Scientist: The target is deoxycytidine triphosphate deaminase from Haloquadratum, or possibly one domain of it, and the binder is a nanobody.

Target sequence: MTSLIEAVDGIVHEPTQTRDDDGVDLTVTEIYTIEHRGQIDFGGGELEPADVAPHSKEFHHEDDTYRWWHLNEGLYLIEYNESLSTSAYLQPHVEVLERGASHPSLQVKSLPMVPLRVSAAGIAIKENARVSVIRPV

Starting nanobody: QVQLQESGGGLVQAGGSLRLSCAASGTNFRVNSMGWYRQAPGKEREFVATIDKHGTTDYADSVKGRFTISRDNAKNTVYLQMNSLKPEDTAVYYCAVSIGALPDDRYWGQGTQVTVSS

A model of the two together, with the target as the first chain:
């Protein structure tokens, strides 16, 4: 039996990201705005991704070593530091939910970019923040 | 577990140069901010330089223009090029990585001695 974390590449810090409920916390490397629509069809021959651009990020304090995304109300795409080589359930981290943002929960075989919806109050997210959880199927 | 190993220290004459290296393991190097700090005898550890995952650098005023931090993600290594060395640069130099949001989440190497003779 292999723990889920052994099927995850790109872990930033294993003790911090290993959960006591057999899940693994996932960290954000980039947040994108969607600039131009993509398209989707029945057969896949006319699939086109949306055009995306990195959202700006800034230090909160002069002596910080990591920047923050300051997100206003809207929809964004998040990209993880990690990659996954097995099936898992993907869900938002509770700390994200409690701060007024969310993304879909779904079963995945590899980590997609997921849409992050941000409420009217906005949210600040730090580089490498733990924003999602994966759990064994 | 995060491990940092410094090398490249030694004895050098004032005005000389040294290049320090720090090899990192146990963490995803390319997405972490890396730094150099130093501690002279009887003094508190002080900031020298940082480099973030995007290559953006910052330096203590005392070393600006003389020291250059760089990183090589393929080798999981951060460097400190020290030029125009002065006796006041004498210290143990420590490599550090920050994993969390707080200063207490920094991991340190064992240090390498730099001694600058007049």
């Amino acid at each position: 039996m292999t723990s889920l974390i052994e099927a995850v590449d790109g872990i930033v810090h294993e003790p911090t990201q290993t959960r006591d409920d057999d899940g693994v916390d996932l960290t954000v490397t980039e947040i994108y705005t969607i600039e131009h629509r993509g398209q989707i069809d029945f057969g896949g021959g006319e699939l086109e991704p949306a055009d995306v651009a990195p959202h700006s990020k800034e230090f909160h304090h002069e002596d910080d070593t990591y920047r923050w995304w300051h997100l206003n109300e809207g929809l964004y795409l998040i990209e993880y530091n990690e990659s996954l080589s097995t099936s898992a359930y993907l869900q938002p981290h509770v700390e994200v939910l409690e701060r007024g943002a969310s993304h879909p929960s779904l079963q995945v075989k590899s980590l997609p970019m997921v849409p992050l919806r941000v409420s009217a109050a906005g949210i600040a997210i730090k580089e490498n923040a733990r924003v999602s959880v994966i759990r064994p199927v | 577990q995060v491990q940092l190993q410094e090398s490249g220290g030694g004895l050098v004459q004032a005005g000389g140069s040294l290049r320090l290296s720090c090899a990192a393991s146990g963490t995803n190097f390319r997405v972490n901010s890396m730094g150099w700090y130093r501690q002279a005898p009887g003094k508190e550890r002080e900031f020298v330089a940082t480099i973030d995952k995007h290559g953006t650098t910052d330096y203590a005023d005392s070393v600006k223009g003389r020291f250059t931090i760089s990183r090589d993600n393929a080798k999981n290594t951060v460097y400190l090029q020290m030029n125009s060395l002065k006796p006041e640069d004498t210290a143990v130099y420590y490599c550090a990585v920050s994993i969390g949001a707080l200063p207490d989440d920094r991991y340190w190497g064992q240090g390498t001695q730099v001694t600058v003779s007049s």

Where does it sit?

Colleague: Mostly on target loops: G10 to H13, K57 to R67, N81, and E127 to N128. Numbering is sequential along each chain, with no antibody scheme. Both the complexes and the binding outcomes are computed, not measured.

Scientist: What happens with V31Y in the binder's CDR1 together with D52W in CDR2?

Colleague: The modelled interaction gets much weaker. V31 rests against target N81, with a backbone hydrogen bond to target N128, while D52 forms a salt bridge with target R67. The variant has no reliable placement. Added bulk or lost charge could be responsible, and the changes can't be separated.

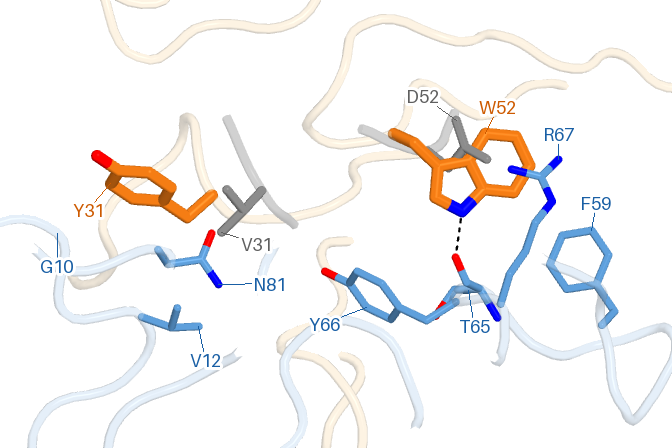
V31Y and D52W near target N81 and R67, with old side chains gray, new ones orange and target residues blue. Here and below, any dashes link polar atoms that lie close in one sampled model; the text follows the consensus of the predictions, so the two can differ.

Scientist: And T27F, in CDR1?

Colleague: It is predicted to impair binding severely. T27 hydrogen-bonds to the backbone of target V12. Phenylalanine has no hydroxyl to offer, and the model can't settle on a complex.

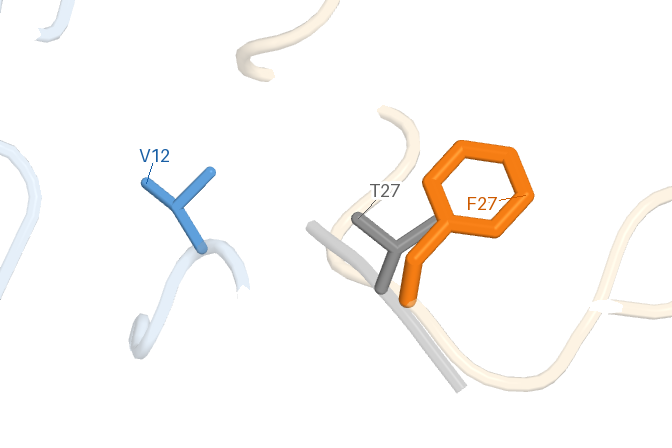
T27F beside target V12.

Scientist: Next door, N28Y?

Colleague: Predicted binding is greatly reduced. N28 hydrogen-bonds to the backbone of target G10 and nestles against G10 and V12. With tyrosine the docking is uncertain, perhaps because the ring can't fit so close to that loop.

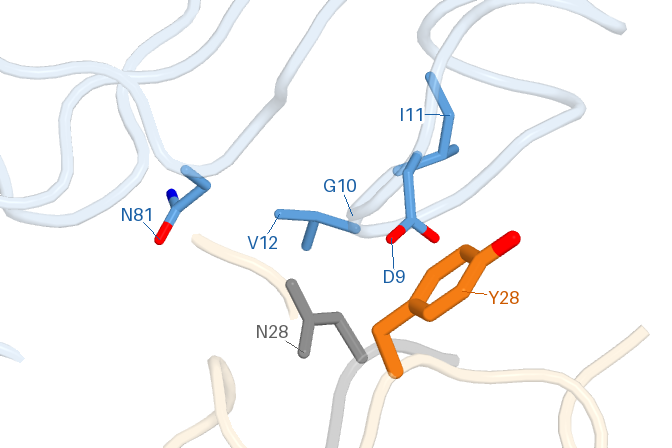
N28Y with target G10, I11 and V12.

Scientist: What about S33R in CDR1 with D52R?

Colleague: The predicted effect is strongly negative. S33 lies against target T65 and Y66 and hydrogen-bonds with both. Arginine may crowd that spot, while a positive charge at binder position 52 could repel target R67. No dependable pose emerges, so either may matter.

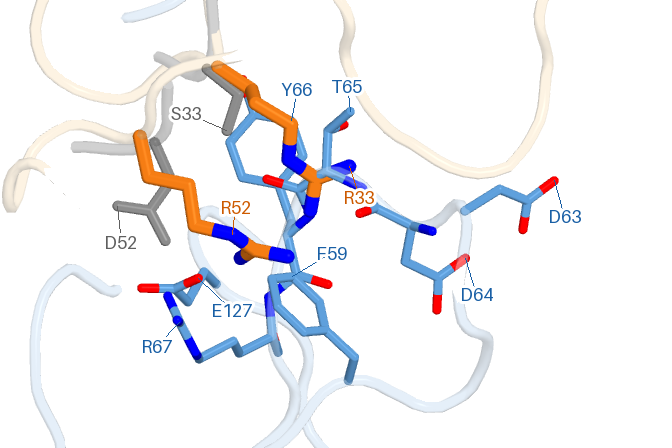
S33R and D52R laid onto the earlier design's pose, near target T65, Y66 and R67.

Scientist: How does T27G fare?

Colleague: The modelled interaction gets far weaker, with no trustworthy arrangement. Glycine removes the side chain that bonds to target V12. Since both large and tiny replacements suffer, the missing hydroxyl is a plausible shared cause.

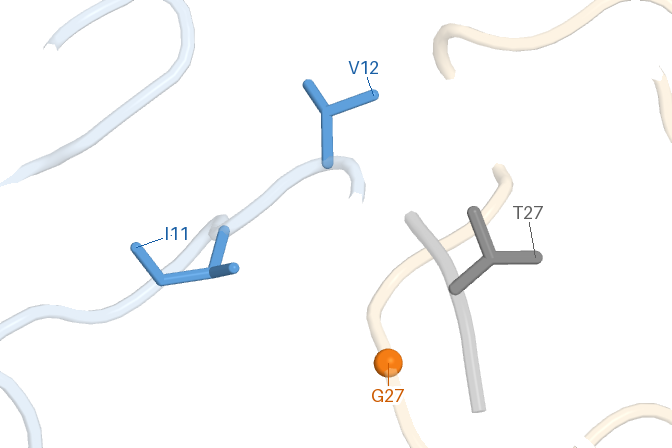
T27G beside target I11 and V12.

Scientist: And D52L alone?

Colleague: Predicted binding is reduced. Leucine is close to aspartate in size but can't form the salt bridge with target R67, and the pose is again uncertain. That suggests the negative charge is useful.

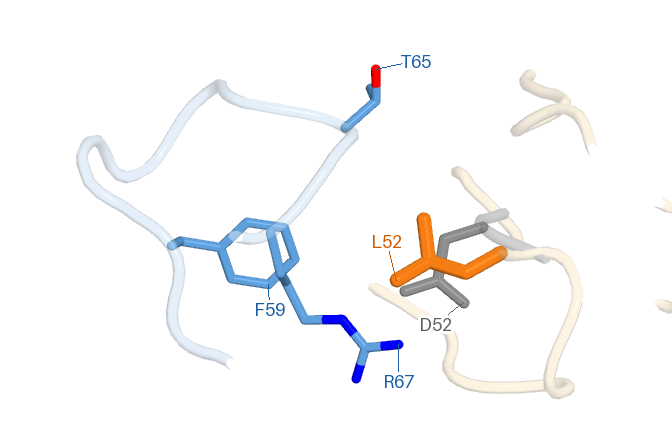
D52L with target F59, T65 and R67.

Scientist: What does A101G do in CDR3?

Colleague: It is predicted to improve binding greatly. Alanine has no lasting contact with the target, and glycine only grazes target Y66 and K126. Elsewhere, binder N28 gains a backbone-to-backbone hydrogen bond with target V12, and binder V31 settles against V12. Losing the methyl group may let the loop relax and the nanobody seat better. This becomes the working design.

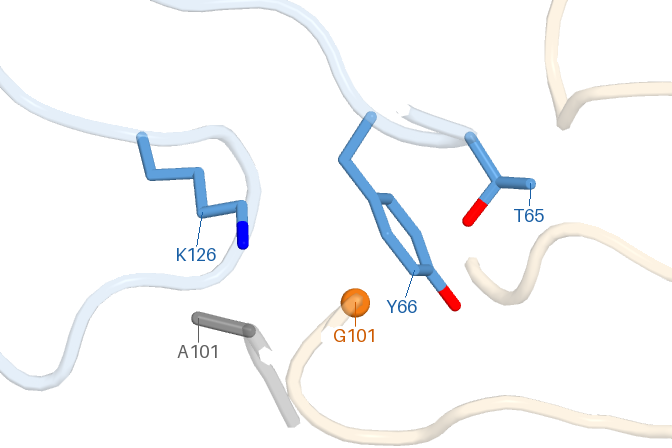
A101G near target T65, Y66 and K126.

Scientist: On that background, N28D?

Colleague: The predicted effect is very negative. N28 holds target G10 and V12, whereas the aspartate variant can't be placed with confidence. The shape is similar, but aspartate is charged and can't donate a side-chain hydrogen bond, which probably suits a backbone carbonyl poorly.

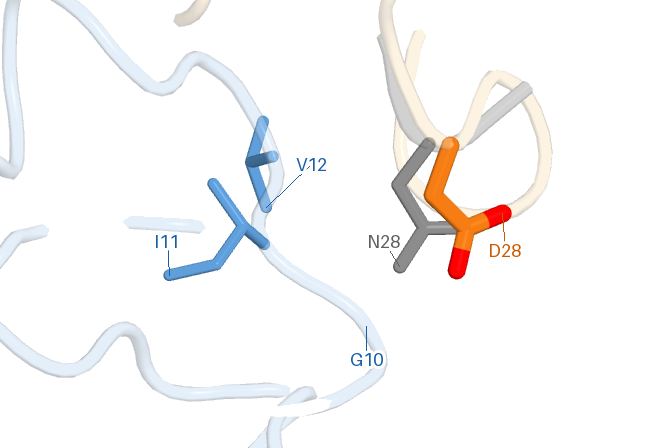
N28D laid onto the earlier design's pose, beside target G10, I11 and V12.

Scientist: What about K53R in CDR2 with S98D in CDR3?

Colleague: Predicted binding is improved. K53 hydrogen-bonds to both the side chain and backbone of target T29, and arginine keeps only the former. D98 retains serine's backbone bond to target Y66. Binder Y107 now rests against target H13, and binder N28 shifts its backbone bond from target V12 to I11. These contacts don't show which change helps. Both join A101G in the working design.

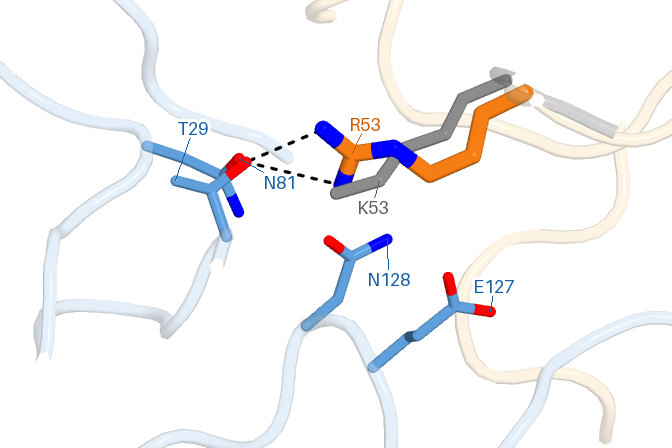
K53R with target T29, N81, E127 and N128.

Scientist: And V31N, in CDR1?

Colleague: The modelled interaction gets much weaker. Valine fits against target N81 and N128. Asparagine loses the packing on N128 but keeps the backbone bond and adds hydrogen bonds to target T29 and N81. Binder R53 even gains a salt bridge with target E127, though binder T50 leaves target T65. The contacts don't explain so large a drop; perhaps enclosing a polar amide costs more than its bonds return.

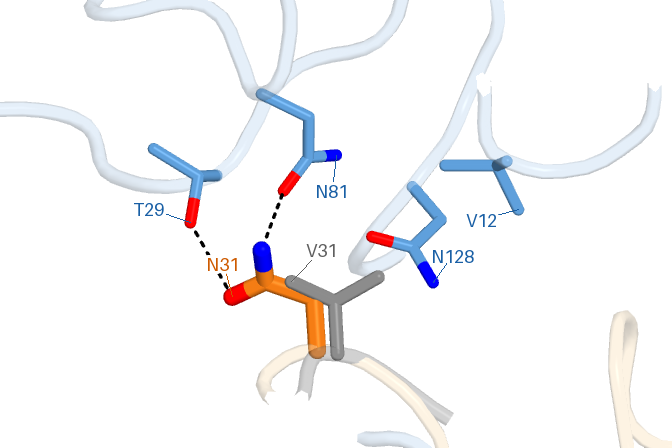
V31N among target V12, T29, N81 and N128.

Scientist: What happens with T27V?

Colleague: It is predicted to impair binding. Valine keeps threonine's shape, but merely brushes target V12 where threonine hydrogen-bonds. Binder N28 loses contacts with target G10 and I11, and binder V31 comes off target N81. The drop is smaller than with phenylalanine or glycine, so both shape and hydroxyl probably count.

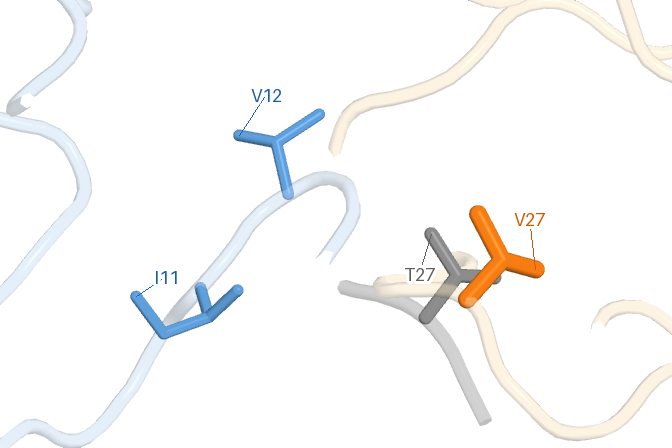
T27V beside target I11 and V12.

Scientist: How about L102R in CDR3?

Colleague: Predicted binding is essentially unchanged. Neither side chain engages the target consistently, which probably explains the tolerance. Binder R53 gains a hydrogen bond to target N128, and binder Y107 loses its packing on target H13. The working design keeps leucine.

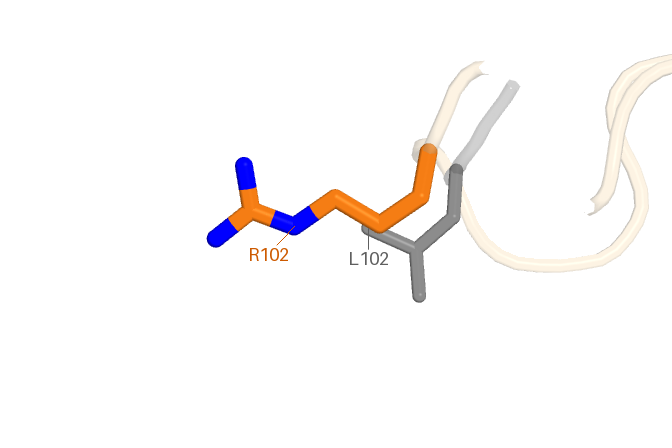
L102R, with no target residue close enough to be drawn.

Scientist: And D52E with R53H, both in CDR2?

Colleague: The predicted effect is strongly negative. E52 keeps the salt bridge with target R67 and reaches target F59. H53 trades arginine's bond to target T29 for one to E127, lying against E127 and Y66. Binder L102 picks up target H13 and T16, but binder N28, V31 and H54 lose contacts with target I11, N81 and K57, respectively. The pair may shift the nanobody, though neither change can be singled out.

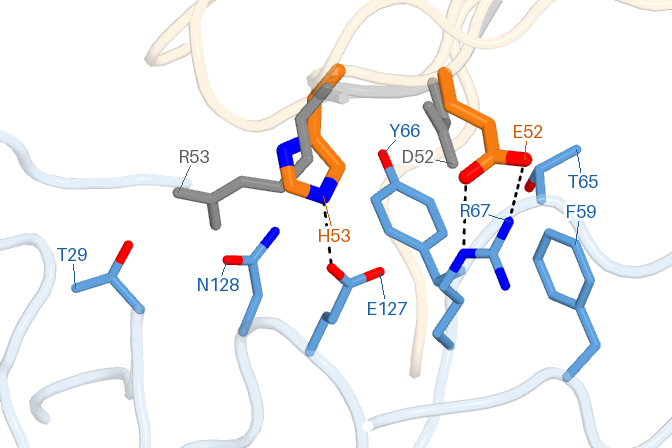
D52E and R53H near target T29, F59, Y66, R67 and E127.

Scientist: What does N32F do in CDR1?

Colleague: Predicted binding is reduced. Asparagine hydrogen-bonds to target Y66, whereas phenylalanine leans on target V12. Binder R53 gains a bond to target N128, but binder N28, V31 and T50 lose contacts with target I11, N81 and T65, respectively. The ring may push its neighbours out of place.

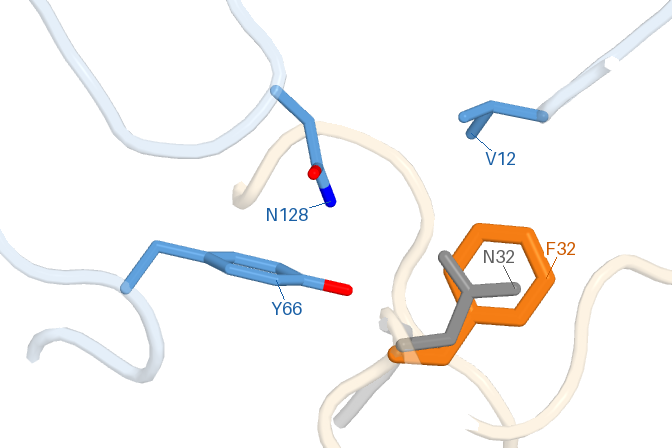
N32F with target V12, Y66 and N128.

Scientist: And N32V?

Colleague: The modelled interaction gets stronger. Valine also gives up the bond to target Y66, only skimming Y66 and V12. Binder I99 gains a backbone hydrogen bond to Y66, while binder V31 loses its packing on target N128. Asparagine's bond thus looks dispensable, and phenylalanine's problem is probably size. N32V enters the working design.

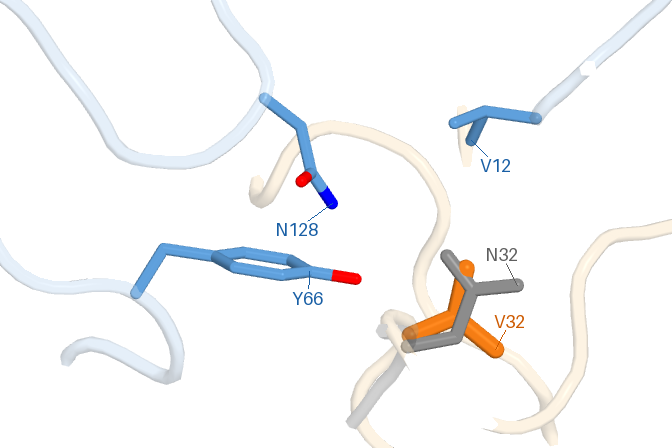
N32V with target V12, Y66 and N128.

Scientist: What about I99L in CDR3?

Colleague: The predicted effect is about neutral. Leucine sits against target H13 as isoleucine does, though the backbone bond to target Y66 disappears. Either aliphatic shape seems to serve, and isoleucine stays.

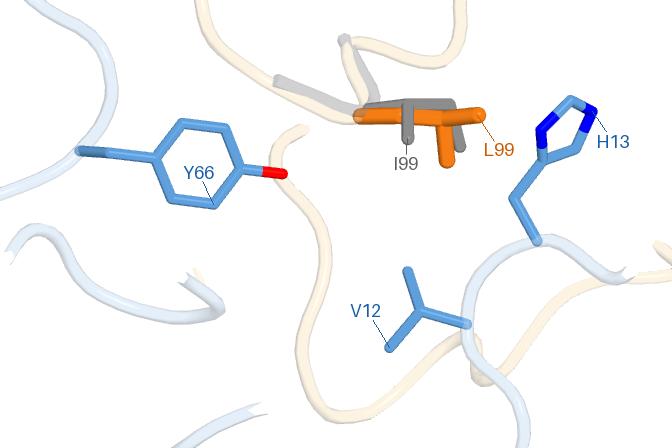
I99L near target V12, H13 and Y66.

Scientist: And Y107F, also in CDR3?

Colleague: Predicted binding is about the same. Tyrosine hydrogen-bonds to target H13, and phenylalanine stays against it without that bond. The hydroxyl appears optional, and the working design keeps tyrosine.

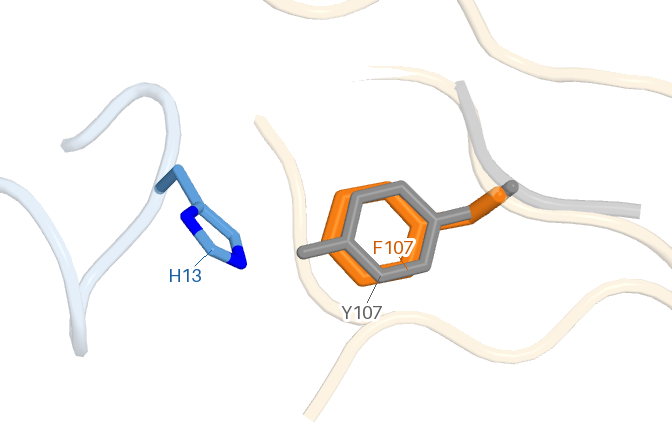
Y107F beside target H13.

Scientist: Which design comes out best overall?

Colleague: The one carrying N32V, K53R, S98D and A101G. Its predicted binding is greatly improved over the start, and its interface is modelled with confidence. In that complex, binder D98 also hydrogen-bonds to target T65, and the backbone of binder G100 to target K126.

Final nanobody: QVQLQESGGGLVQAGGSLRLSCAASGTNFRVVSMGWYRQAPGKEREFVATIDRHGTTDYADSVKGRFTISRDNAKNTVYLQMNSLKPEDTAVYYCAVDIGGLPDDRYWGQGTQVTVSS

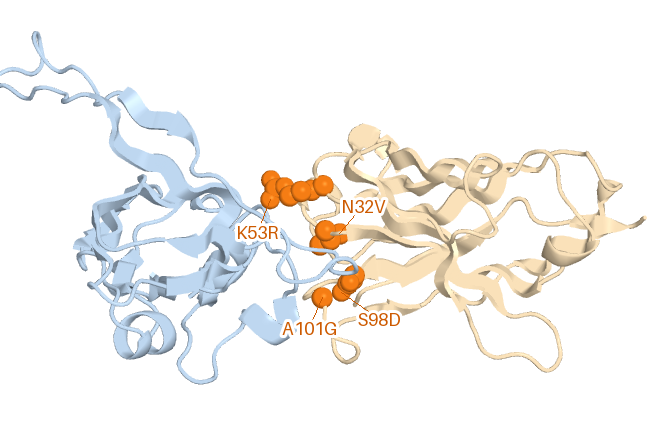
The whole final complex, with the target pale blue, the binder pale orange and side chains that differ from the start as orange spheres.

Scientist: So what does this target want from a binder?

Colleague: The predictions favor compact polar side chains against the backbone of the target's G10 to V12 loop, namely binder T27 and N28. They favor valine at binder positions 31 and 32, aspartate at 52 facing target R67, and glycine at 101. Binder R53 and D98 are favored as a pair, meeting target T29, T65 and Y66. Binder S33 also holds target T65 and Y66, though it is never changed alone. Beside target H13, binder position 99 accepts either aliphatic residue tried and 107 either aromatic one, while 102 tolerates a positive charge.

The predictions argue against aromatic bulk at binder positions 27, 28 and 32, removing the hydroxyl at 27, a negative charge at 28, a polar amide at 31, and losing the acid at 52. On this surface, extra hydrogen bonds appear to help less than side chains that fit without disturbing their neighbours.